The starting design is a nanobody modelled against BnaCnng75790D, a protein from a flowering plant.

Target sequence: MTELGEKSRDISRWSLRGMTALVTGGSKGLGSAVVEELAMLGARVHTCARDETQLQECLLEWQAKGFQVTTSVCDVSSRVQREKLMETVSTLFQGKLNILVSLCTRKDH

Starting nanobody: QVQLQESGGGLVQPGGSLRLSCAASGFTFSKYIMSWVRQAPGEGREWVSAINSGGDKTTYADSVKGRFTIARDNVKNTLYLLMDSLKSDDTAVYYCARLDPSYYPGVDAYIWGQGTQVTVSS

Co-folded model of the target and the binder:
Amino acid sequence: MTELGEKSRDISRWSLRGMTALVTGGSKGLGSAVVEELAMLGARVHTCARDETQLQECLLEWQAKGFQVTTSVCDVSSRVQREKLMETVSTLFQGKLNILVSLCTRKDH
Amino acid sequence: QVQLQESGGGLVQPGGSLRLSCAASGFTFSKYIMSWVRQAPGEGREWVSAINSGGDKTTYADSVKGRFTIARDNVKNTLYLLMDSLKSDDTAVYYCARLDPSYYPGVDAYIWGQGTQVTVSS
């Protein structure tokens, strides 16, 4: 069993410690900002996106900041992949999901 | 099956340099974020540095920024840490770790090497 030191947190703010969150579309833009804010407040966050490379780049930075974020590759327009995502989230959070942020980015927008 | 083997540690004087290596096998090395983590005697583990799968983006803890350089060779499946301007505070066991994008509660990254001792002493 290994232990990575927990980074200092600003305890003078409202805390989401003990809360779990799923943010779809968290690898860029508004989604990544939401992931970072929830994690900064102490939440455990799972996020997903279609682009594995973008997810790895985000995860590199999030782990350097000490954020508790996990990722998976998921195209949320696919029912099969959404079902797999929810199985993953259920396993990670032991059936307890407190916060869901569903972000949808259209190419035309 | 997955193996990470660190090497290159040793005894060095303050201001000295070392190059750590980590040989990886049993997985597709070029697809994973890799990191270095260290543990001083009686302390918890401290994240040191990480590098993305392609090797073109790196991050460092403030305590080592400007002195340490992480690099990888995806042909040789090897991770490196070039350590310059070493200080006594850098004395620790250094571990190579494969970052797993899926953490379970209560479980860290799944794969660690055995570690290599770095001792900085005058």

Residues are numbered sequentially along each chain, not by an antibody scheme. Every structure and every change in binding described here is computed rather than measured.

One part of the nanobody lies along a target helix. I33 in CDR1 rests against the target's Q56, L59 and L60, while the binder's S53 and the backbone of its K31 hydrogen-bond to Q56. T59 in CDR2 meets target L60 and A64, and framework W47 also reaches A64. CDR3 covers a neighbouring patch, where P101 forms a backbone-to-backbone hydrogen bond with T71 on a target strand, Y103 lies against target T70, and Y104 and P105 touch target L92.

Does I33E, which replaces the side chain resting on target Q56, L59 and L60, make a worse binder than the start, our first reference? Yes, this candidate is predicted to bind far worse. It has no reliable pose, but the likely cost is that of burying a charged carboxylate against leucines.

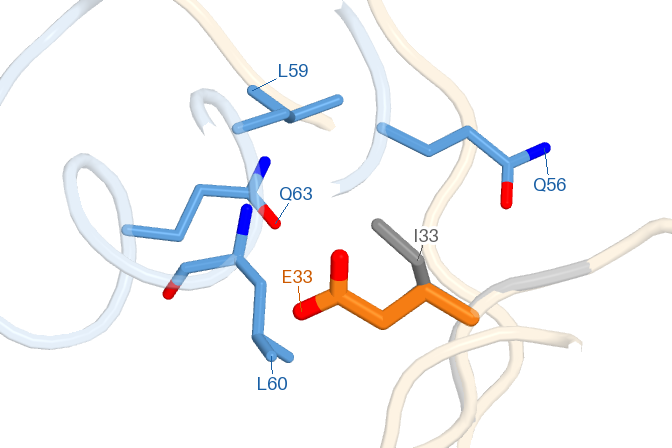
I33E is overlaid on the earlier pose, with the old side chain in gray, the new one in orange and target Q56, L59, L60 and Q63 in blue. Each close-up shows one of several predicted models, with close polar atoms joined by dashes; a bond that most other predictions lack is treated as absent in the text.

What should we expect from I51M, at a CDR2 residue that only grazes target L60? The substitution is expected to diminish binding, and the candidate's placement is uncertain. With so little direct contact, the branched isoleucine may matter mainly for supporting the loop.

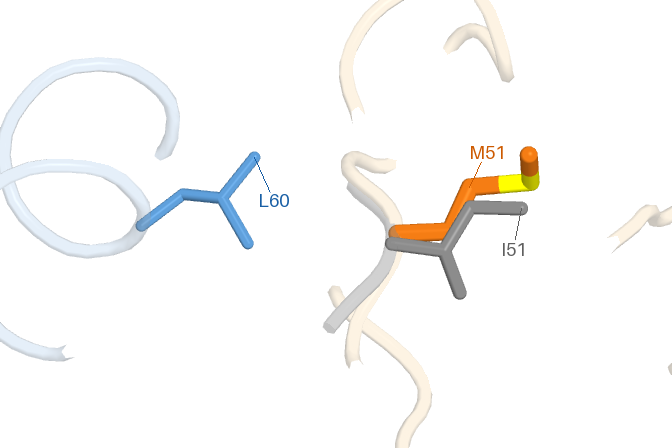
I51M is shown beside target L60.

The binder's T59 sits against target L60 and A64, so is T59N an upgrade or a downgrade? It is a predicted downgrade. No dependable pose emerges, though asparagine is more polar and lacks the methyl group that probably suits this nonpolar patch.

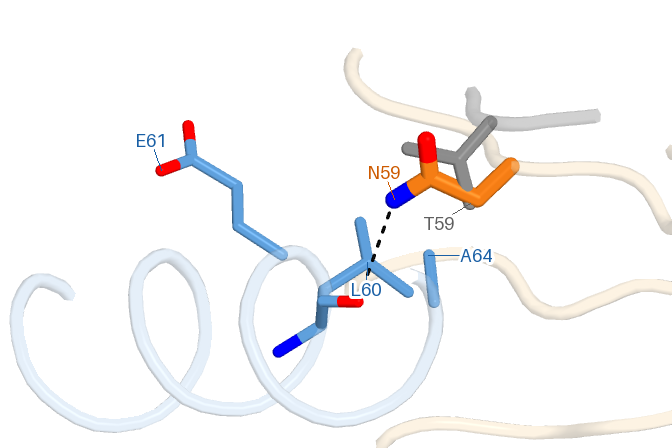
T59N is shown with target L60, E61 and A64.

Is P101L worth making, where the binder's backbone pairs with that of target T71? Probably not, since binding is predicted to fall sharply. The new contacts cannot be read with confidence. Proline restricts the backbone and may hold CDR3 in the shape that this hydrogen bond needs.

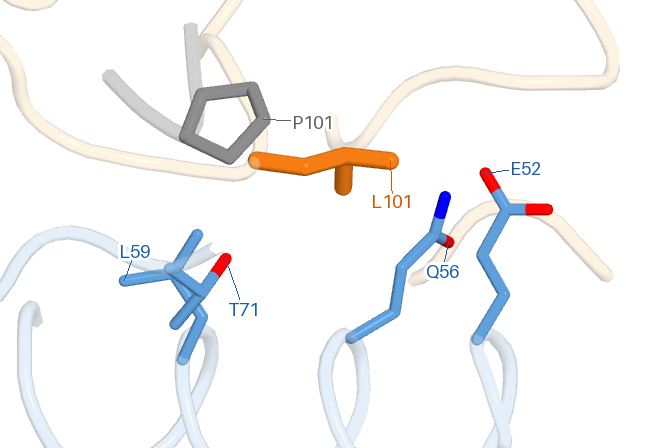
P101L is overlaid on the earlier pose, near target E52, Q56, L59 and T71.

Would P105L, at the proline touching target L92, tighten or loosen the grip? It is predicted to loosen it, leaving no well-defined pose. Leucine is also nonpolar, so the loss may have more to do with the shape and stiffness of the proline ring.

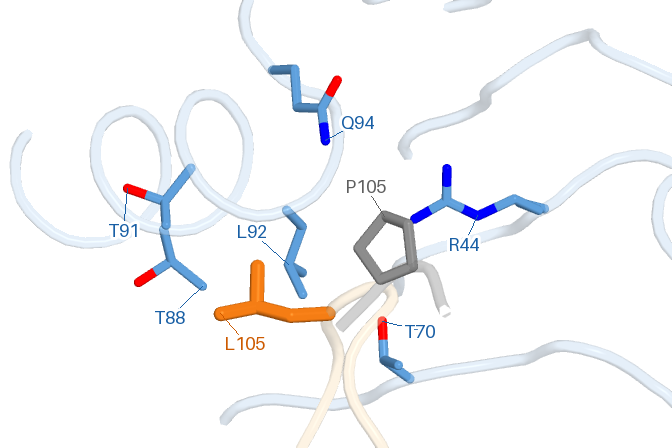
P105L is overlaid on the earlier pose, with target residues including T70, T91 and L92.

K57 in CDR2 only brushes target L60, so does K57H leave the binder less sticky? No, it is predicted to become stickier, and this candidate becomes the reference. H57 lies against target E57 and L60 and hydrogen-bonds to E61, which the binder's T59 now touches too. A ring that both packs and hydrogen-bonds seems to suit this partly polar helix face, even though binder D56 now sits near the similarly charged target E57.

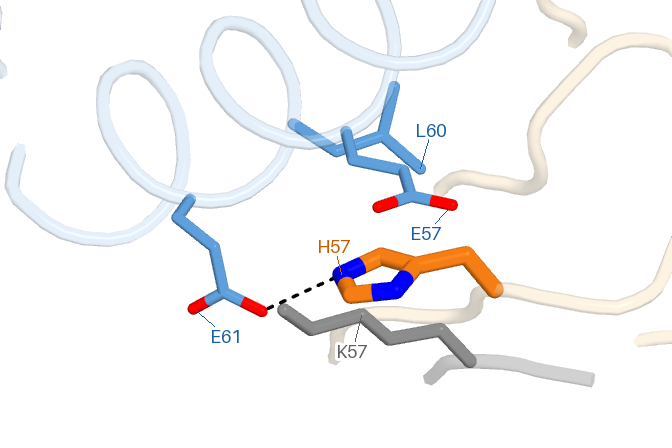
K57H is shown with target E57, L60 and E61.

With H57 in place, does I33G make a worse binder by removing the side chain that meets target Q56, L59 and L60? Yes, predicted binding is much worse, and the pose is unresolved. Glycine presumably leaves the leucines uncovered and makes the binder's backbone more flexible.

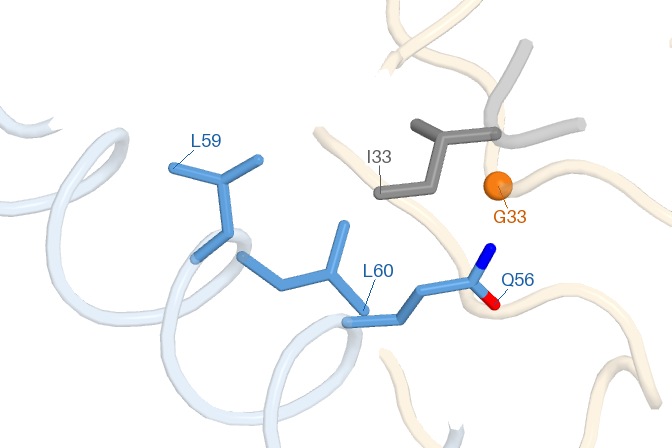
I33G is shown with target Q56, L59 and L60.

What is the likely effect of T59Y, now that this threonine contacts target L60, E61 and A64? It is expected to diminish binding greatly. There is no trustworthy pose to inspect, but tyrosine may be too bulky here. Together with the asparagine result, this suggests a site suited to something small and partly nonpolar.

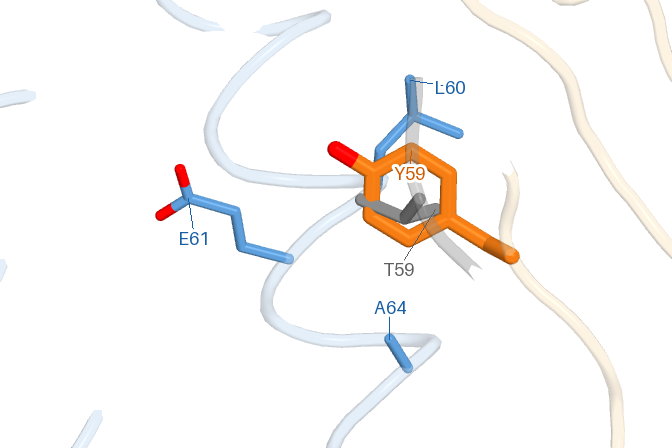
T59Y is shown with target L60, E61 and A64.

In the current reference, P105 rests on target Q68, so is P105M a step up or down? The prediction is a step down. Methionine finds no lasting contact with the target, although binder N52 gains one with target L60. As with leucine, a flexible nonpolar chain seems a poor stand-in for the ring.

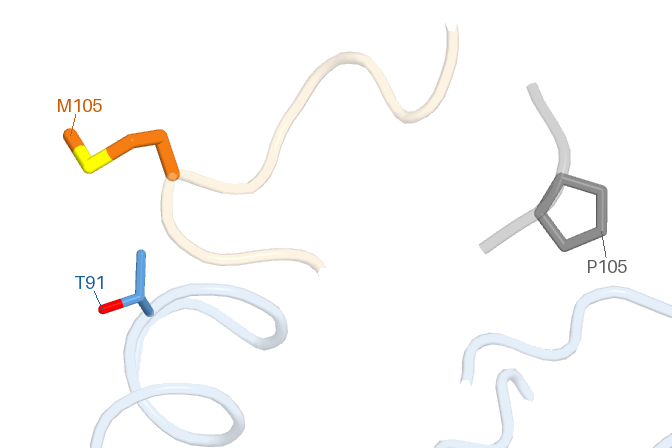
P105M is shown near target T91, with the old binder overlaid on the new pose.

Is Y104W worth making, when the tyrosine already lies among target R44, Q68, V69, T70, L92 and F93? Probably so: a gain in binding is predicted, and the substitution joins H57 in the reference. Tryptophan keeps those neighbours, reaches target V45 and hydrogen-bonds to the backbone of L92. Its larger ring likely fills the site more fully while offering a well-placed NH donor.

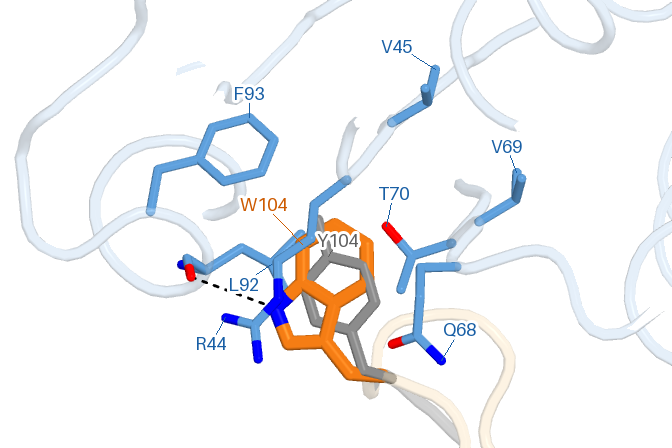
Y104W is shown among target R44, V45, Q68, V69, T70, L92 and F93.

Would H57I tighten or loosen the hold, given that the histidine touches target E57 and L60 and hydrogen-bonds to E61? The modelled hold loosens greatly. Isoleucine still meets E57 and L60 but cannot make the hydrogen bond. Binder W47, A50 and T59 also lose touch with target A64, L60 and E61, respectively, which suggests that histidine helps seat this whole face.

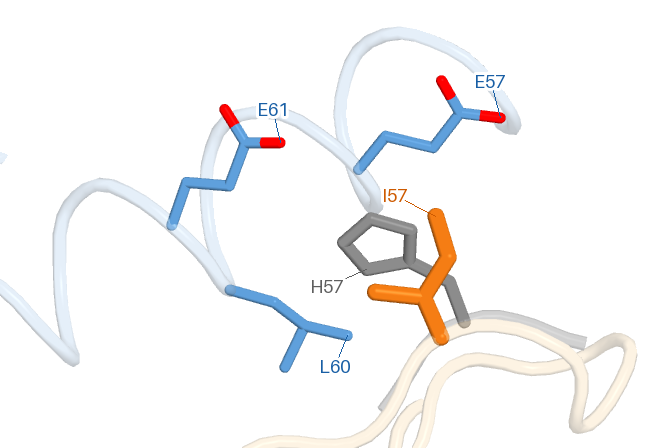
H57I is shown with target E57, L60 and E61.

S102 in CDR3 only skims target T70, T71 and L92, so does S102T make the binder less sticky? No, it is computed to be stickier, and T102 is carried into the reference. The contacts stay light and now include target S72, while binder A50 loses touch with target L60. These changes do not clearly explain the gain, though a branched threonine may steady the backbone beside the target strand.

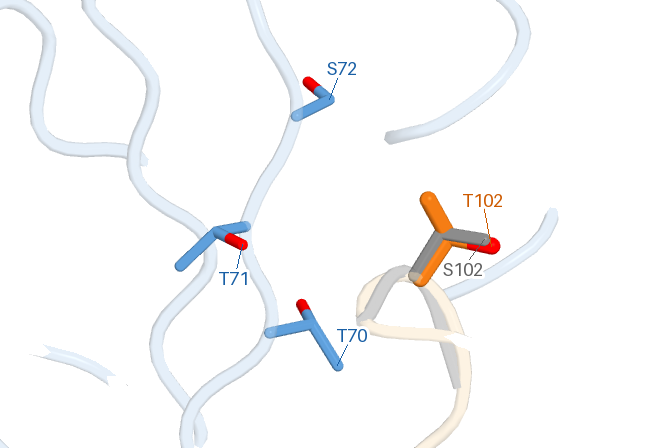
S102T is shown with target T70, T71 and S72.

Is the binder worse after S53Y, which replaces a serine that hydrogen-bonds to target Q56 through both side chain and backbone? Yes, it is predicted to bind far worse. Tyrosine keeps the backbone bond, lies against target E52 and Q56 and hydrogen-bonds to E52, but the side-chain bond to Q56 is gone. The close fit of serine is apparently worth more than the added contacts.

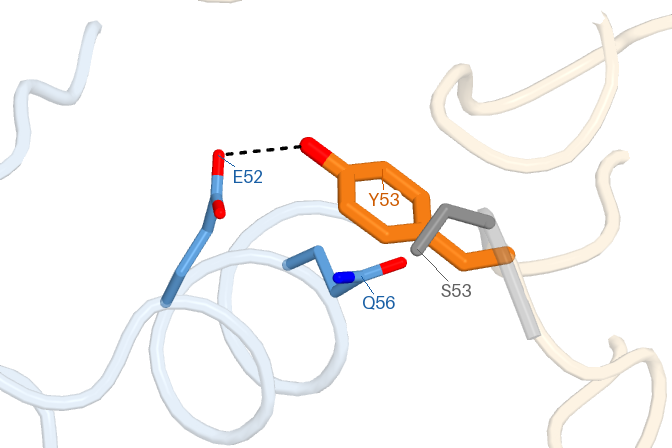
S53Y is shown with target E52 and Q56.

What should I33P do, with the isoleucine now resting on target Q56 and L60? It is expected to reduce binding. Proline touches Q56 but no longer L60. Elsewhere, binder A50 regains target L60 and binder P105 loses target Q68. Like glutamate and glycine, proline probably fails to supply the nonpolar reach of isoleucine.

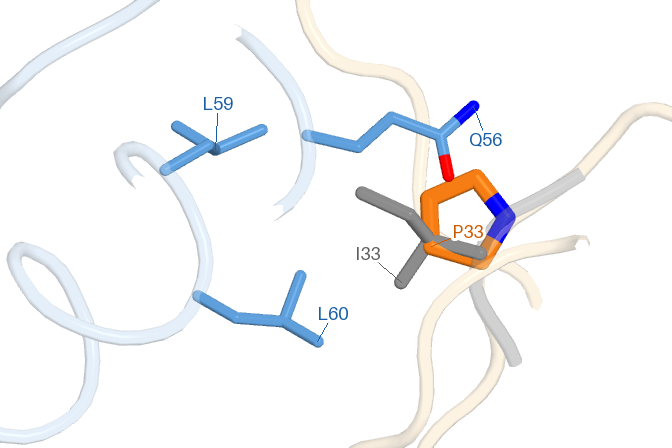
I33P is shown with target Q56, L59 and L60.

Is Y103K an upgrade or a downgrade, at a CDR3 residue that now makes only glancing contact with target T70? It is a predicted upgrade and becomes the reference. Lysine touches T70 just as lightly, and binder A50 settles back against target L60. The contacts of the lysine itself do not account for the improvement.

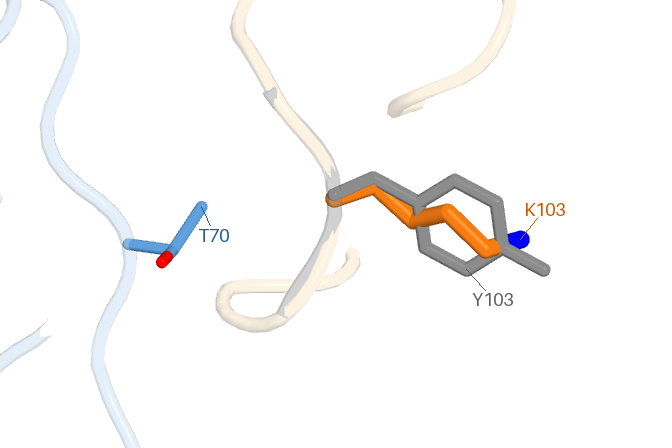
Y103K is shown beside target T70.

Would P105S, replacing the proline that lies on target Q68, strengthen or weaken the grip? It is predicted to weaken it severely. Serine holds no steady contact with the target. Since leucine and methionine also fare poorly, the likeliest explanation is that proline sets the local shape of CDR3.

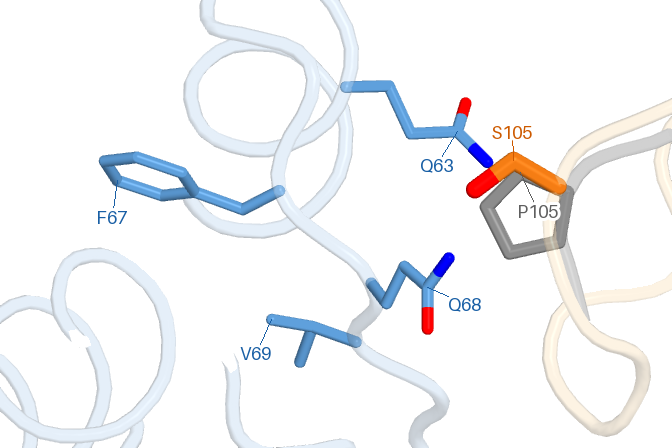
P105S is shown with target Q63, F67, Q68 and V69.

The best candidate in the series carries K57H, S102T, Y103K and Y104W. Its interface is modelled with confidence, and it is predicted to bind far better than the start.

Final nanobody: QVQLQESGGGLVQPGGSLRLSCAASGFTFSKYIMSWVRQAPGEGREWVSAINSGGDHTTYADSVKGRFTIARDNVKNTLYLLMDSLKSDDTAVYYCARLDPTKWPGVDAYIWGQGTQVTVSS

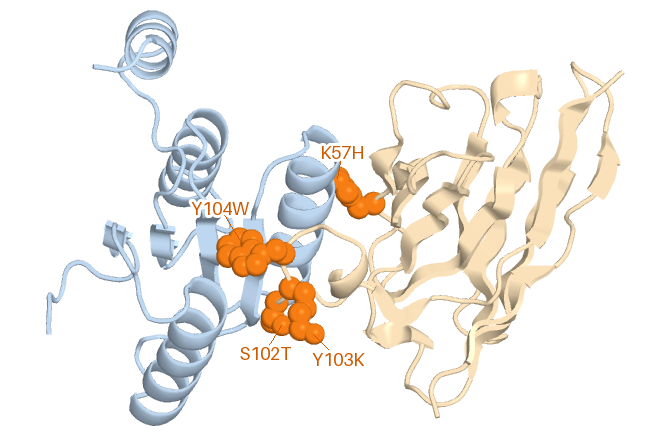
The whole final complex is shown with the target in pale blue, the binder in pale orange and the side chains that differ from the start as orange spheres.

Along the target helix, the predictions favor a binder with a branched nonpolar isoleucine at 33 to cover target L60, a small serine at 53 to hydrogen-bond with target Q56, and a compact threonine at 59. At binder position 57 they favor histidine, which both packs on the helix and hydrogen-bonds to target E61. Binder I51 is preferred to methionine despite its slight contact.

In CDR3, they favor prolines at 101 and 105 and a large aromatic donor, tryptophan, at 104 beside target L92 and F93. Threonine at 102 and lysine at 103 also help, for less clear reasons. They argue against a negative charge or a shorter side chain at binder position 33, bulky rings at 53 or 59, a purely nonpolar residue at 57, and replacing either CDR3 proline.